User: The target is a bacterial D,D-heptose 1,7-bisphosphate phosphatase: MKVVFVDRDGTLSLEGGYCHPHDFQLAPWAAEGIRLLNQHGLPVIIVTNQTGIAHGRFTVKELLCCFARMIMELSQQNAFLEGMLFQAARDLNLTIRDCFMVGDAGYSDMRAGSAAGCKTVLVLTGWGKSSLLQYREDWANIEPDKIVETFLDAAKWIVSAVPKQLLTTPSSTRIIEL

The starting design is a 77-residue minibinder: MTPEQFRDFQRRLKRIAAALDLVEAEVQQHRDGDDHVVTIIIVLRLPDGGLQFVVRRARSPEQAEAYVAALEELVAA

The two are predicted to dock like this:
């Protein structure tokens, strides 16, 4: 089954970089983009690398509280996230060749998606423009499969690129079975 | 669901989290038109030290009960 992995900061929000969970705000088009992917049968999972817990800037409980609030806001707009991967290192640890990675950072999001075998979409919100300009050489060996202005544009391209998926059940693996 | 049913789900999820060594488990609810949406969020520790958040949505108290009962069955196994 194809899954869409999405970076949070600068992709689902307008500003890239560090953002305390309490300060995170969805971009105006984020729910619409997620809903388009949902309606196409594509589960959406946030992938984020937040060092704030390791540095004592916020707790797991604070992160969960803010994540749960975001889930509620999205649900009220008929948009759904299947989950979030909050990783200590920028590494999916999976081979997911039939999946998508959407992000605003070339060195991190595009590298992680490419290494995992995803199709990659760079958005130009957040750090996207600077990733292509000032910092292009940091990831010079990686080419995004698509470059678009916003996450909503990424969602539109993805749904045009794959057949609509039928309703699915959760994976049978222990982590996903929960 | 009623406040009493909701608190029952909270208690059951707390027991499930302890039994499965989960980092956190939470339930929330709201209405969406005629639907009674129940959302369960589970937080797991990944082998690399990171976290996985798993989100499950039920569009009725009956669907939510089926999911929680399935988790309880997993604990019993």
């Amino acid at each position: 089954m194809k899954v869409v992995f999405v970076d949070r900061d600068g992709t689902l929000s307008l500003e890239g970089g560090y953002c305390h969970p309490h300060d995170f705000q969805l971009a105006p088009w984020a729910a619409e983009g997620i809903r388009l992917l949902n309606q196409h049968g594509l589960p959406v999972i946030i992938v984020t690398n937040q060092t704030g817990i390791a540095h004592g800037r916020f707790t797991v409980k604070e992160l969960l509280c803010c994540f749960a609030r975001m889930i509620m806001e999205l649900s009220q707009q008929n948009a759904f996230l299947e989950g979030m991967l909050f990783q200590a290192a920028r590494d999916l640890n999976l081979t997911i060749r039939d999946c998508f990675m959407v992000g605003d950072a070339g060195y991190s999001d595009m590298r992680a998606g490419s290494a995992a075998g995803c199709k990659t979409v760079l958005v130009l919100t957040g750090w996207g423009k600077s990733s292509l300009l000032q910092y292009r050489e940091d990831w010079a060996n990686i080419e995004p499969d698509k470059i678009v202005e916003t996450f909503l544009d990424a969602a539109k391209w993805i749904v045009s690129a794959v057949p609509k998926q039928l309703l699915t059940t959760p994976s049978s693996t222990r982590i996903i079975e929960l | 669901m009623t406040p009493e049913q909701f608190r029952d789900f909270q208690r059951r999820l707390k027991r499930i989290a302890a039994a499965l060594d989960l980092v956190e488990a939470e339930v929330q609810q709201h209405r969406d038109g005629d639907d009674h949406v129940v959302t369960i969020i589970i937080v797991l520790r990944l082998p690399d030290g990171g976290l996985q958040f798993v989100v499950r949505r039920a569009r009725s108290p009956e669907q939510a009960e089926a999911y929680v009962a399935a988790l309880e069955e997993l604990v019993a196994a």

How does it sit?

Advisor: All structures and binding effects here come from computation, not measurement. The binder's third strand pairs with the target's backbone: binder L51, F53 and V55 hydrogen-bond to target F86, M84 and E82, respectively. Side chains from all three binder strands cover a target helix running through V60, L64, F67, A68 and M72.

User: Taking the best design so far as the parent sequence each time, is the binder candidate L20->V + V55->A likely to strengthen binding?

Advisor: No, it probably weakens it greatly, and no reliable pose emerges. Binder L20, in the first helix, has no steady target contact, while V55 packs against target F67, I71 and E82. Alanine may underfill that site, but the two edits cannot be separated.

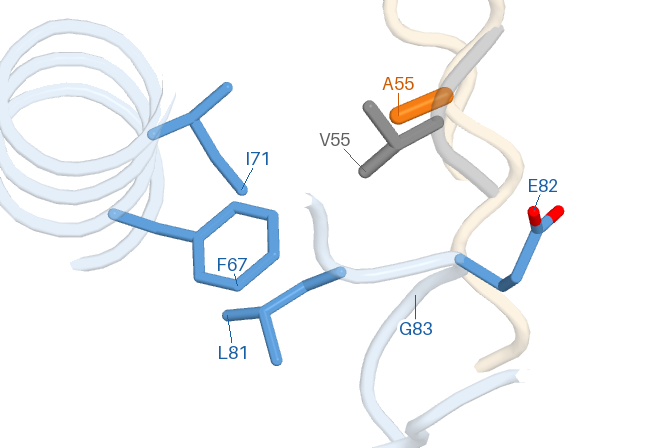
V55->A on the parent's pose near target F67, I71 and E82, with the old side chain gray, the new one orange and target residues blue. These views use one predicted model apiece and draw its polar contacts as dashes; the text follows the consensus of the predictions, so the two can differ.

User: Is binding to the target diminished in the L51->P variant?

Advisor: Yes, it is predicted to fall sharply, with no dependable pose. Binder L51 rests on target V60 and F86. Proline lacks a backbone NH and fits strands poorly, so it may disrupt the pairing with F86 as well as the packing.

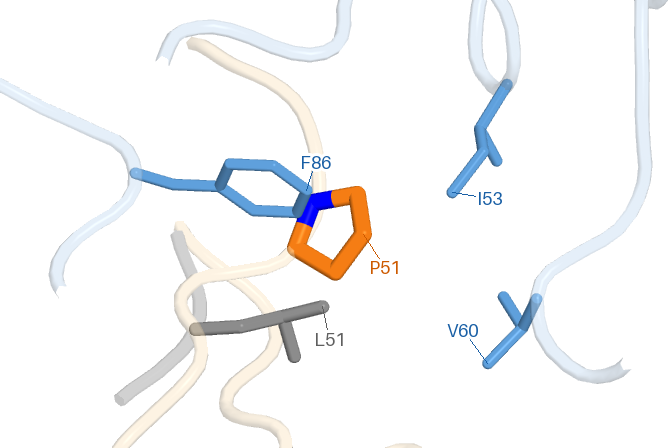
L51->P near target I53, V60 and F86.

User: Would L46->E + R57->L make the binder better?

Advisor: Probably not; it looks worse, and the pose changes. In the binder's second strand, position 46 goes from no steady contact to grazing target Q87. Position 57 trades packing on target F80 for packing on I71 and a backbone bond with E82. Either edit could be responsible.

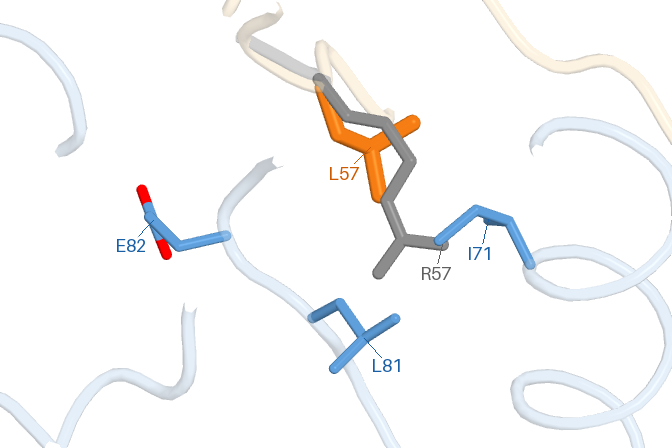
R57->L near target I71, L81 and E82, with the old binder laid onto the new pose.

User: Is L46->I likely to strengthen binding?

Advisor: No, it is probably neutral. Neither side chain makes steady contact with the target, and both are hydrophobic and equal in size. The parent sequence stays.

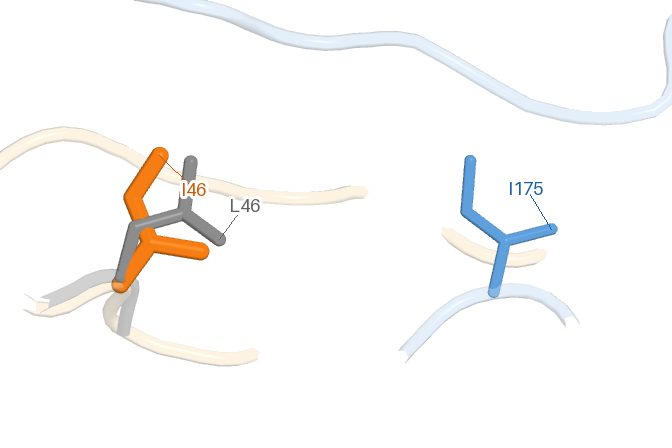
L46->I with target I175.

User: Is binding diminished in the L51->R variant?

Advisor: Yes, severely in the prediction, and its placement becomes uncertain. Unlike proline, arginine can keep normal strand hydrogen bonds, which suggests the side chain matters too. A charged group is a poor match for target V60 and F86.

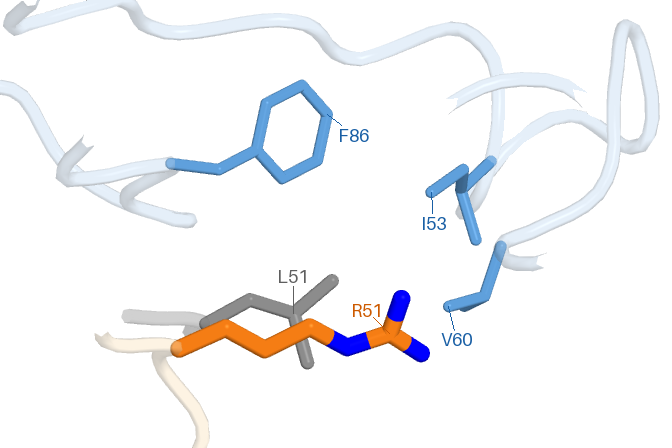
L51->R on the parent's pose, near target I53, V60 and F86.

User: Would I41->V + Y67->F make the binder better?

Advisor: Probably not; it looks much worse, with no trustworthy pose. Binder I41, in the second strand, packs against target L64, F67 and A68, and valine offers them one carbon less. Binder Y67, in the second helix, only brushes target L178 and loses its hydroxyl. Neither edit is isolated here.

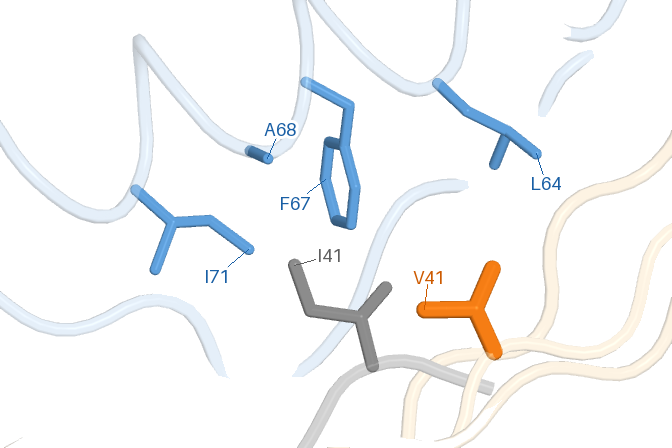
I41->V near target L64, F67, A68 and I71.

User: Is D48->K + V55->M likely to strengthen binding?

Advisor: No, it probably weakens it greatly, leaving the pose unresolved. The first edit reverses a charge in a binder loop that skims target Q87 and A88. The second puts a longer side chain against target F67 and I71. Crowding there is plausible, though the charge could also matter.

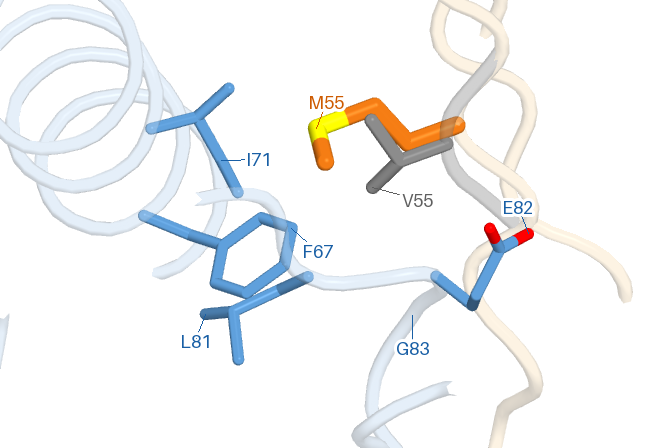
V55->M on the parent's pose, near target F67, I71 and E82.

User: Is binding diminished in the R56->Y variant?

Advisor: Yes, a large loss is predicted, without a reliable pose. Binder R56, in the third strand, forms a salt bridge with target E82, packs on P170 and hydrogen-bonds to the backbone of L178. Tyrosine cannot supply that charge and may fit the space poorly.

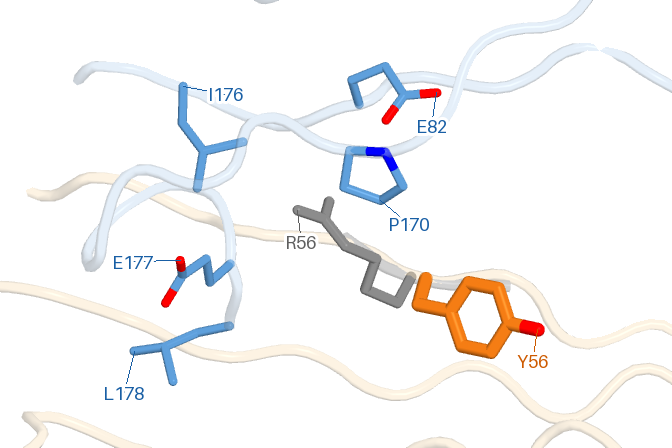
R56->Y on the parent's pose, near target E82, P170 and L178.

User: Would L20->M make the binder better?

Advisor: Probably not; it looks far worse and cannot be placed with confidence. Binder L20 has no steady target contact, so the contacts do not explain this. It may support the binder's own fold, which also means V55->A cannot simply be blamed for the earlier pair containing L20->V.

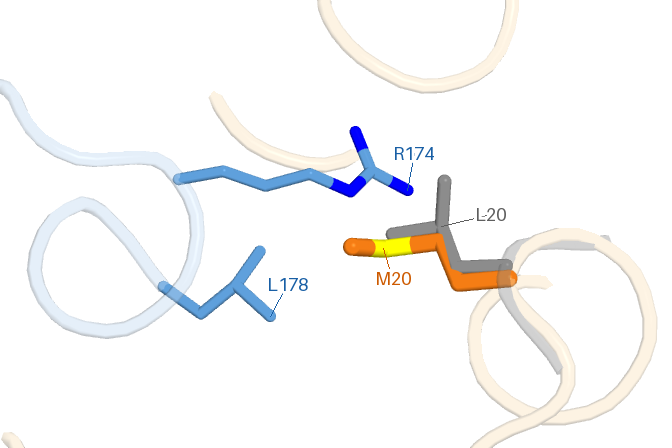
L20->M on the parent's pose, with target R174 and L178.

User: Is R57->H likely to strengthen binding?

Advisor: Yes, likely. Histidine keeps arginine's packing on target F80 and adds a hydrogen bond to the backbone of L81. Binder H30 also gains packing against target S75 and Q76. A compact ring that both packs and hydrogen-bonds seems to suit this loop. This candidate becomes the parent sequence.

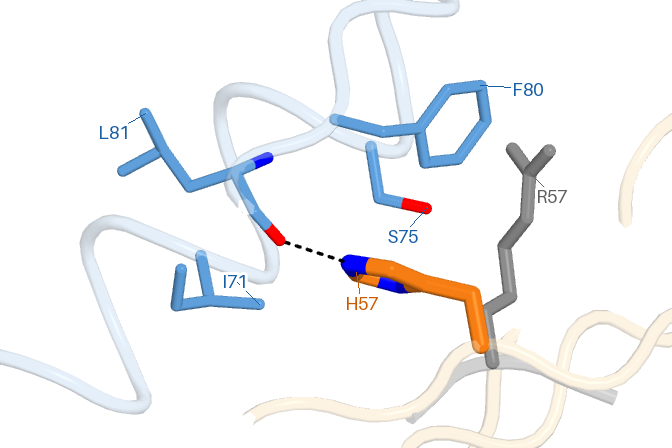
R57->H near target I71, S75, F80 and L81.

User: Is binding diminished in the G50->Q + L71->F variant?

Advisor: Yes, it is predicted to be weaker. Binder position 50 goes from slight contacts to packing on target Q87, and binder Q52 gains a hydrogen bond to target I175's backbone. However, position 71, in the binder's second helix, leaves target L178 and only grazes S172. Binder E24 also loses the salt bridge it makes with target K61 in the parent sequence. The losses may outweigh the gains, but neither edit can be singled out.

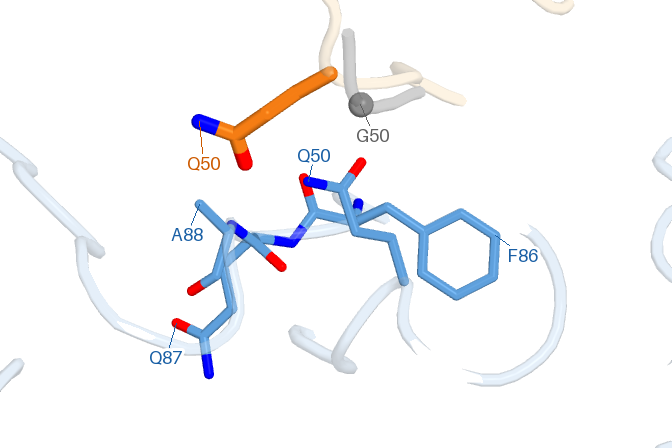
G50->Q near the target's Q50, F86, Q87 and A88.

User: Would Y67->W make the binder better?

Advisor: Probably not; it looks unchanged. Tyrosine brushes target L178, whereas the larger tryptophan lies against S171 and S172. Packing on these small polar residues apparently adds little, and the edit is not kept.

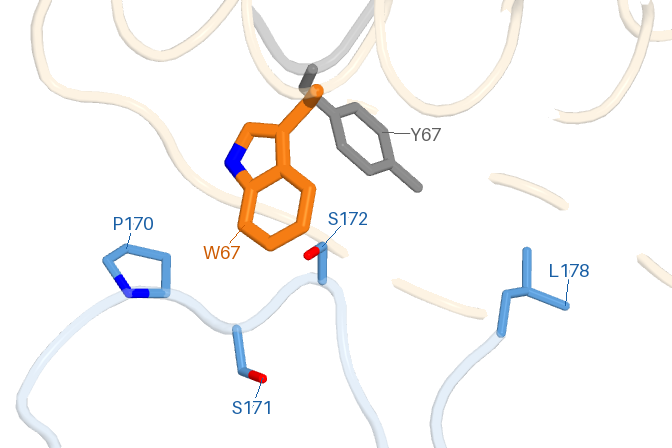
Y67->W near target P170, S171, S172 and L178.

User: Is V55->I likely to strengthen binding?

Advisor: No, it probably weakens it greatly, and no dependable pose remains. Binder V55 sits among target F67, I71, E82 and G83 while pairing with E82's backbone. Isoleucine adds just one carbon, suggesting a very tight site. The poor candidates containing alanine or methionine here are consistent with a need for valine's shape.

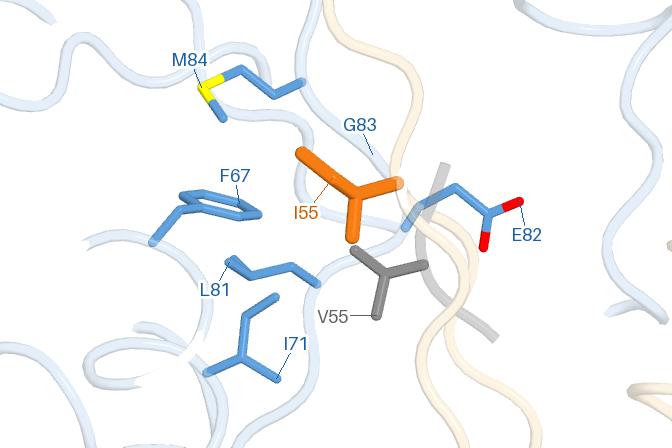
V55->I near target F67, I71, E82 and G83.

User: Is binding diminished in the E24->K variant?

Advisor: Yes, the predicted drop is large, and the pose is uncertain. Binder E24, in the first strand, packs against target K61 and L64 and forms a salt bridge with K61. Lysine would turn that attraction into repulsion, a likely cause.

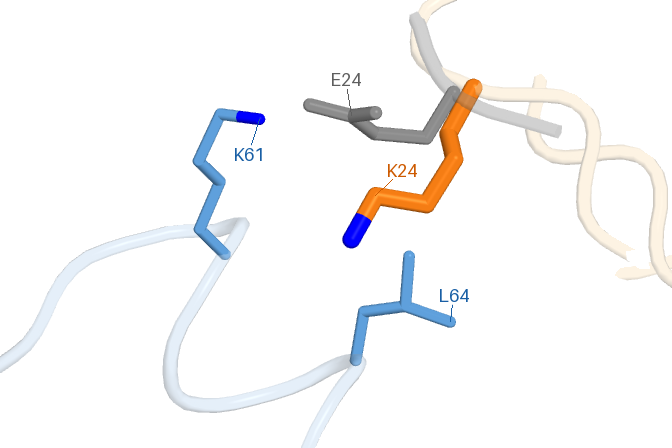
E24->K on the parent's pose, near target K61 and L64.

User: Would Q28->F make the binder better?

Advisor: Probably not; it looks about the same. Phenylalanine keeps this first-strand position's packing on target A68 and M72 and adds L64, but gives up glutamine's hydrogen bond to the A68 backbone. Binder H30 also loses packing on target S75, and binder V43 on target L64. Gains and losses seem to cancel, so Q28 stays.

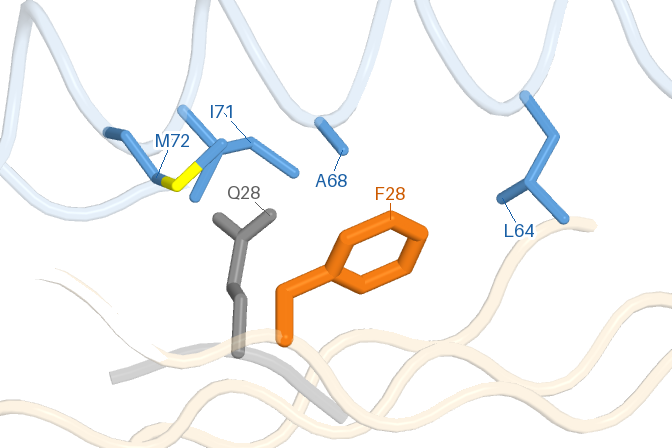
Q28->F near target L64, A68, I71 and M72.

User: Is Q52->A + Y67->F likely to strengthen binding?

Advisor: No, it probably weakens it. Binder Q52, in the third strand, packs on target L85, whereas alanine scarcely reaches M84 and L85. Binder position 67 loses its slight touch on target L178, and binder H30 its packing on target S75. Reduced packing may explain this, though each edit's share is unknown.

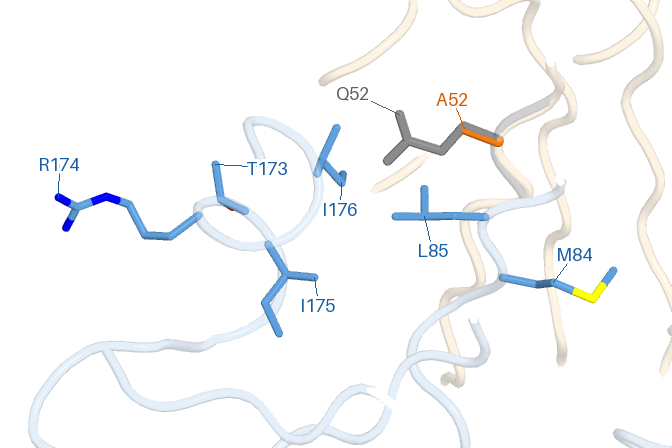
Q52->A near target M84, L85 and I175.

User: Is binding diminished in the E26->M + H30->R variant?

Advisor: No, it is predicted to be enhanced. Both edits lie in the binder's first strand. Where glutamate only grazes target L64 and A68, hydrophobic methionine packs against them. Arginine keeps histidine's packing on target M72, S75 and Q76 and its hydrogen bond to S75, and adds another to that residue's backbone. Binder V37 also gains packing on target F80. Either edit or both may help, and both are carried forward.

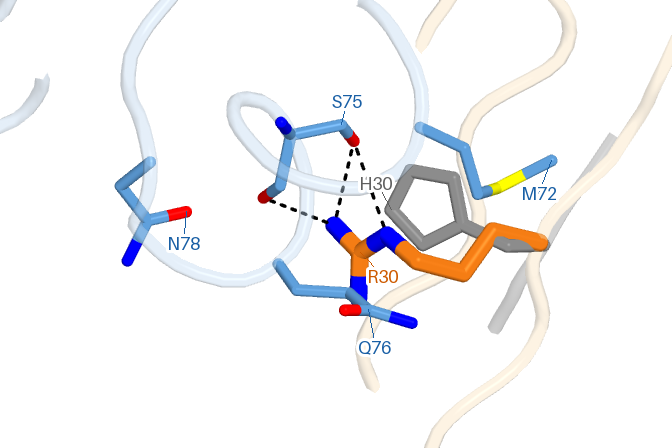
H30->R near target M72, S75, Q76 and N78.

User: Which design is best overall, and what does this target want?

Advisor: The best carries E26->M + H30->R + R57->H: MTPEQFRDFQRRLKRIAAALDLVEAMVQQRRDGDDHVVTIIIVLRLPDGGLQFVVRHARSPEQAEAYVAALEELVAA

It is predicted to bind far better than the start, with a confidently modelled interface.

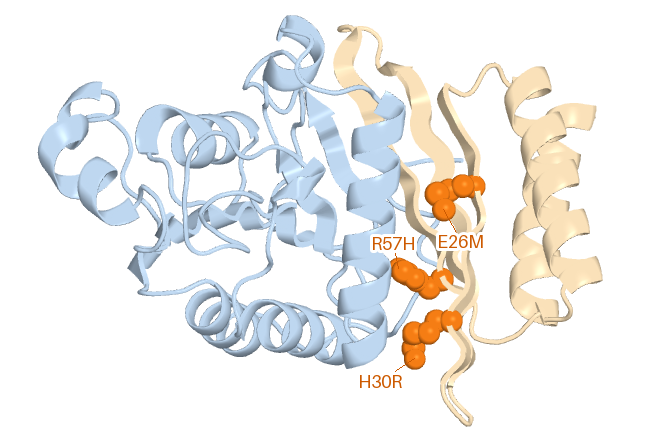
The final complex, with the target pale blue, the binder pale orange and side chains that differ from the start as orange spheres.

The predictions favor a binder strand paired with target E82, M84 and F86, carrying hydrophobic leucine at 51, phenylalanine at 53 and a closely fitting valine at 55. Binder V23, M26, I41 and V43 add nonpolar cover over the target helix around V60, L64 and A68.

At the edges, they favor side chains that combine packing with polar character: binder H57 at target F80 and L81, R30 at target S75, and E24 beside target K61. They also favor keeping binder R56, although the final model shows only packing for it and for E24, without their earlier salt bridges.

They disfavor proline or arginine at binder position 51, extra bulk at 55, lysine at 24, tyrosine at 56 and methionine at 20, despite that position's lack of steady target contact. Larger aromatic side chains at 28 or 67 bring no predicted gain.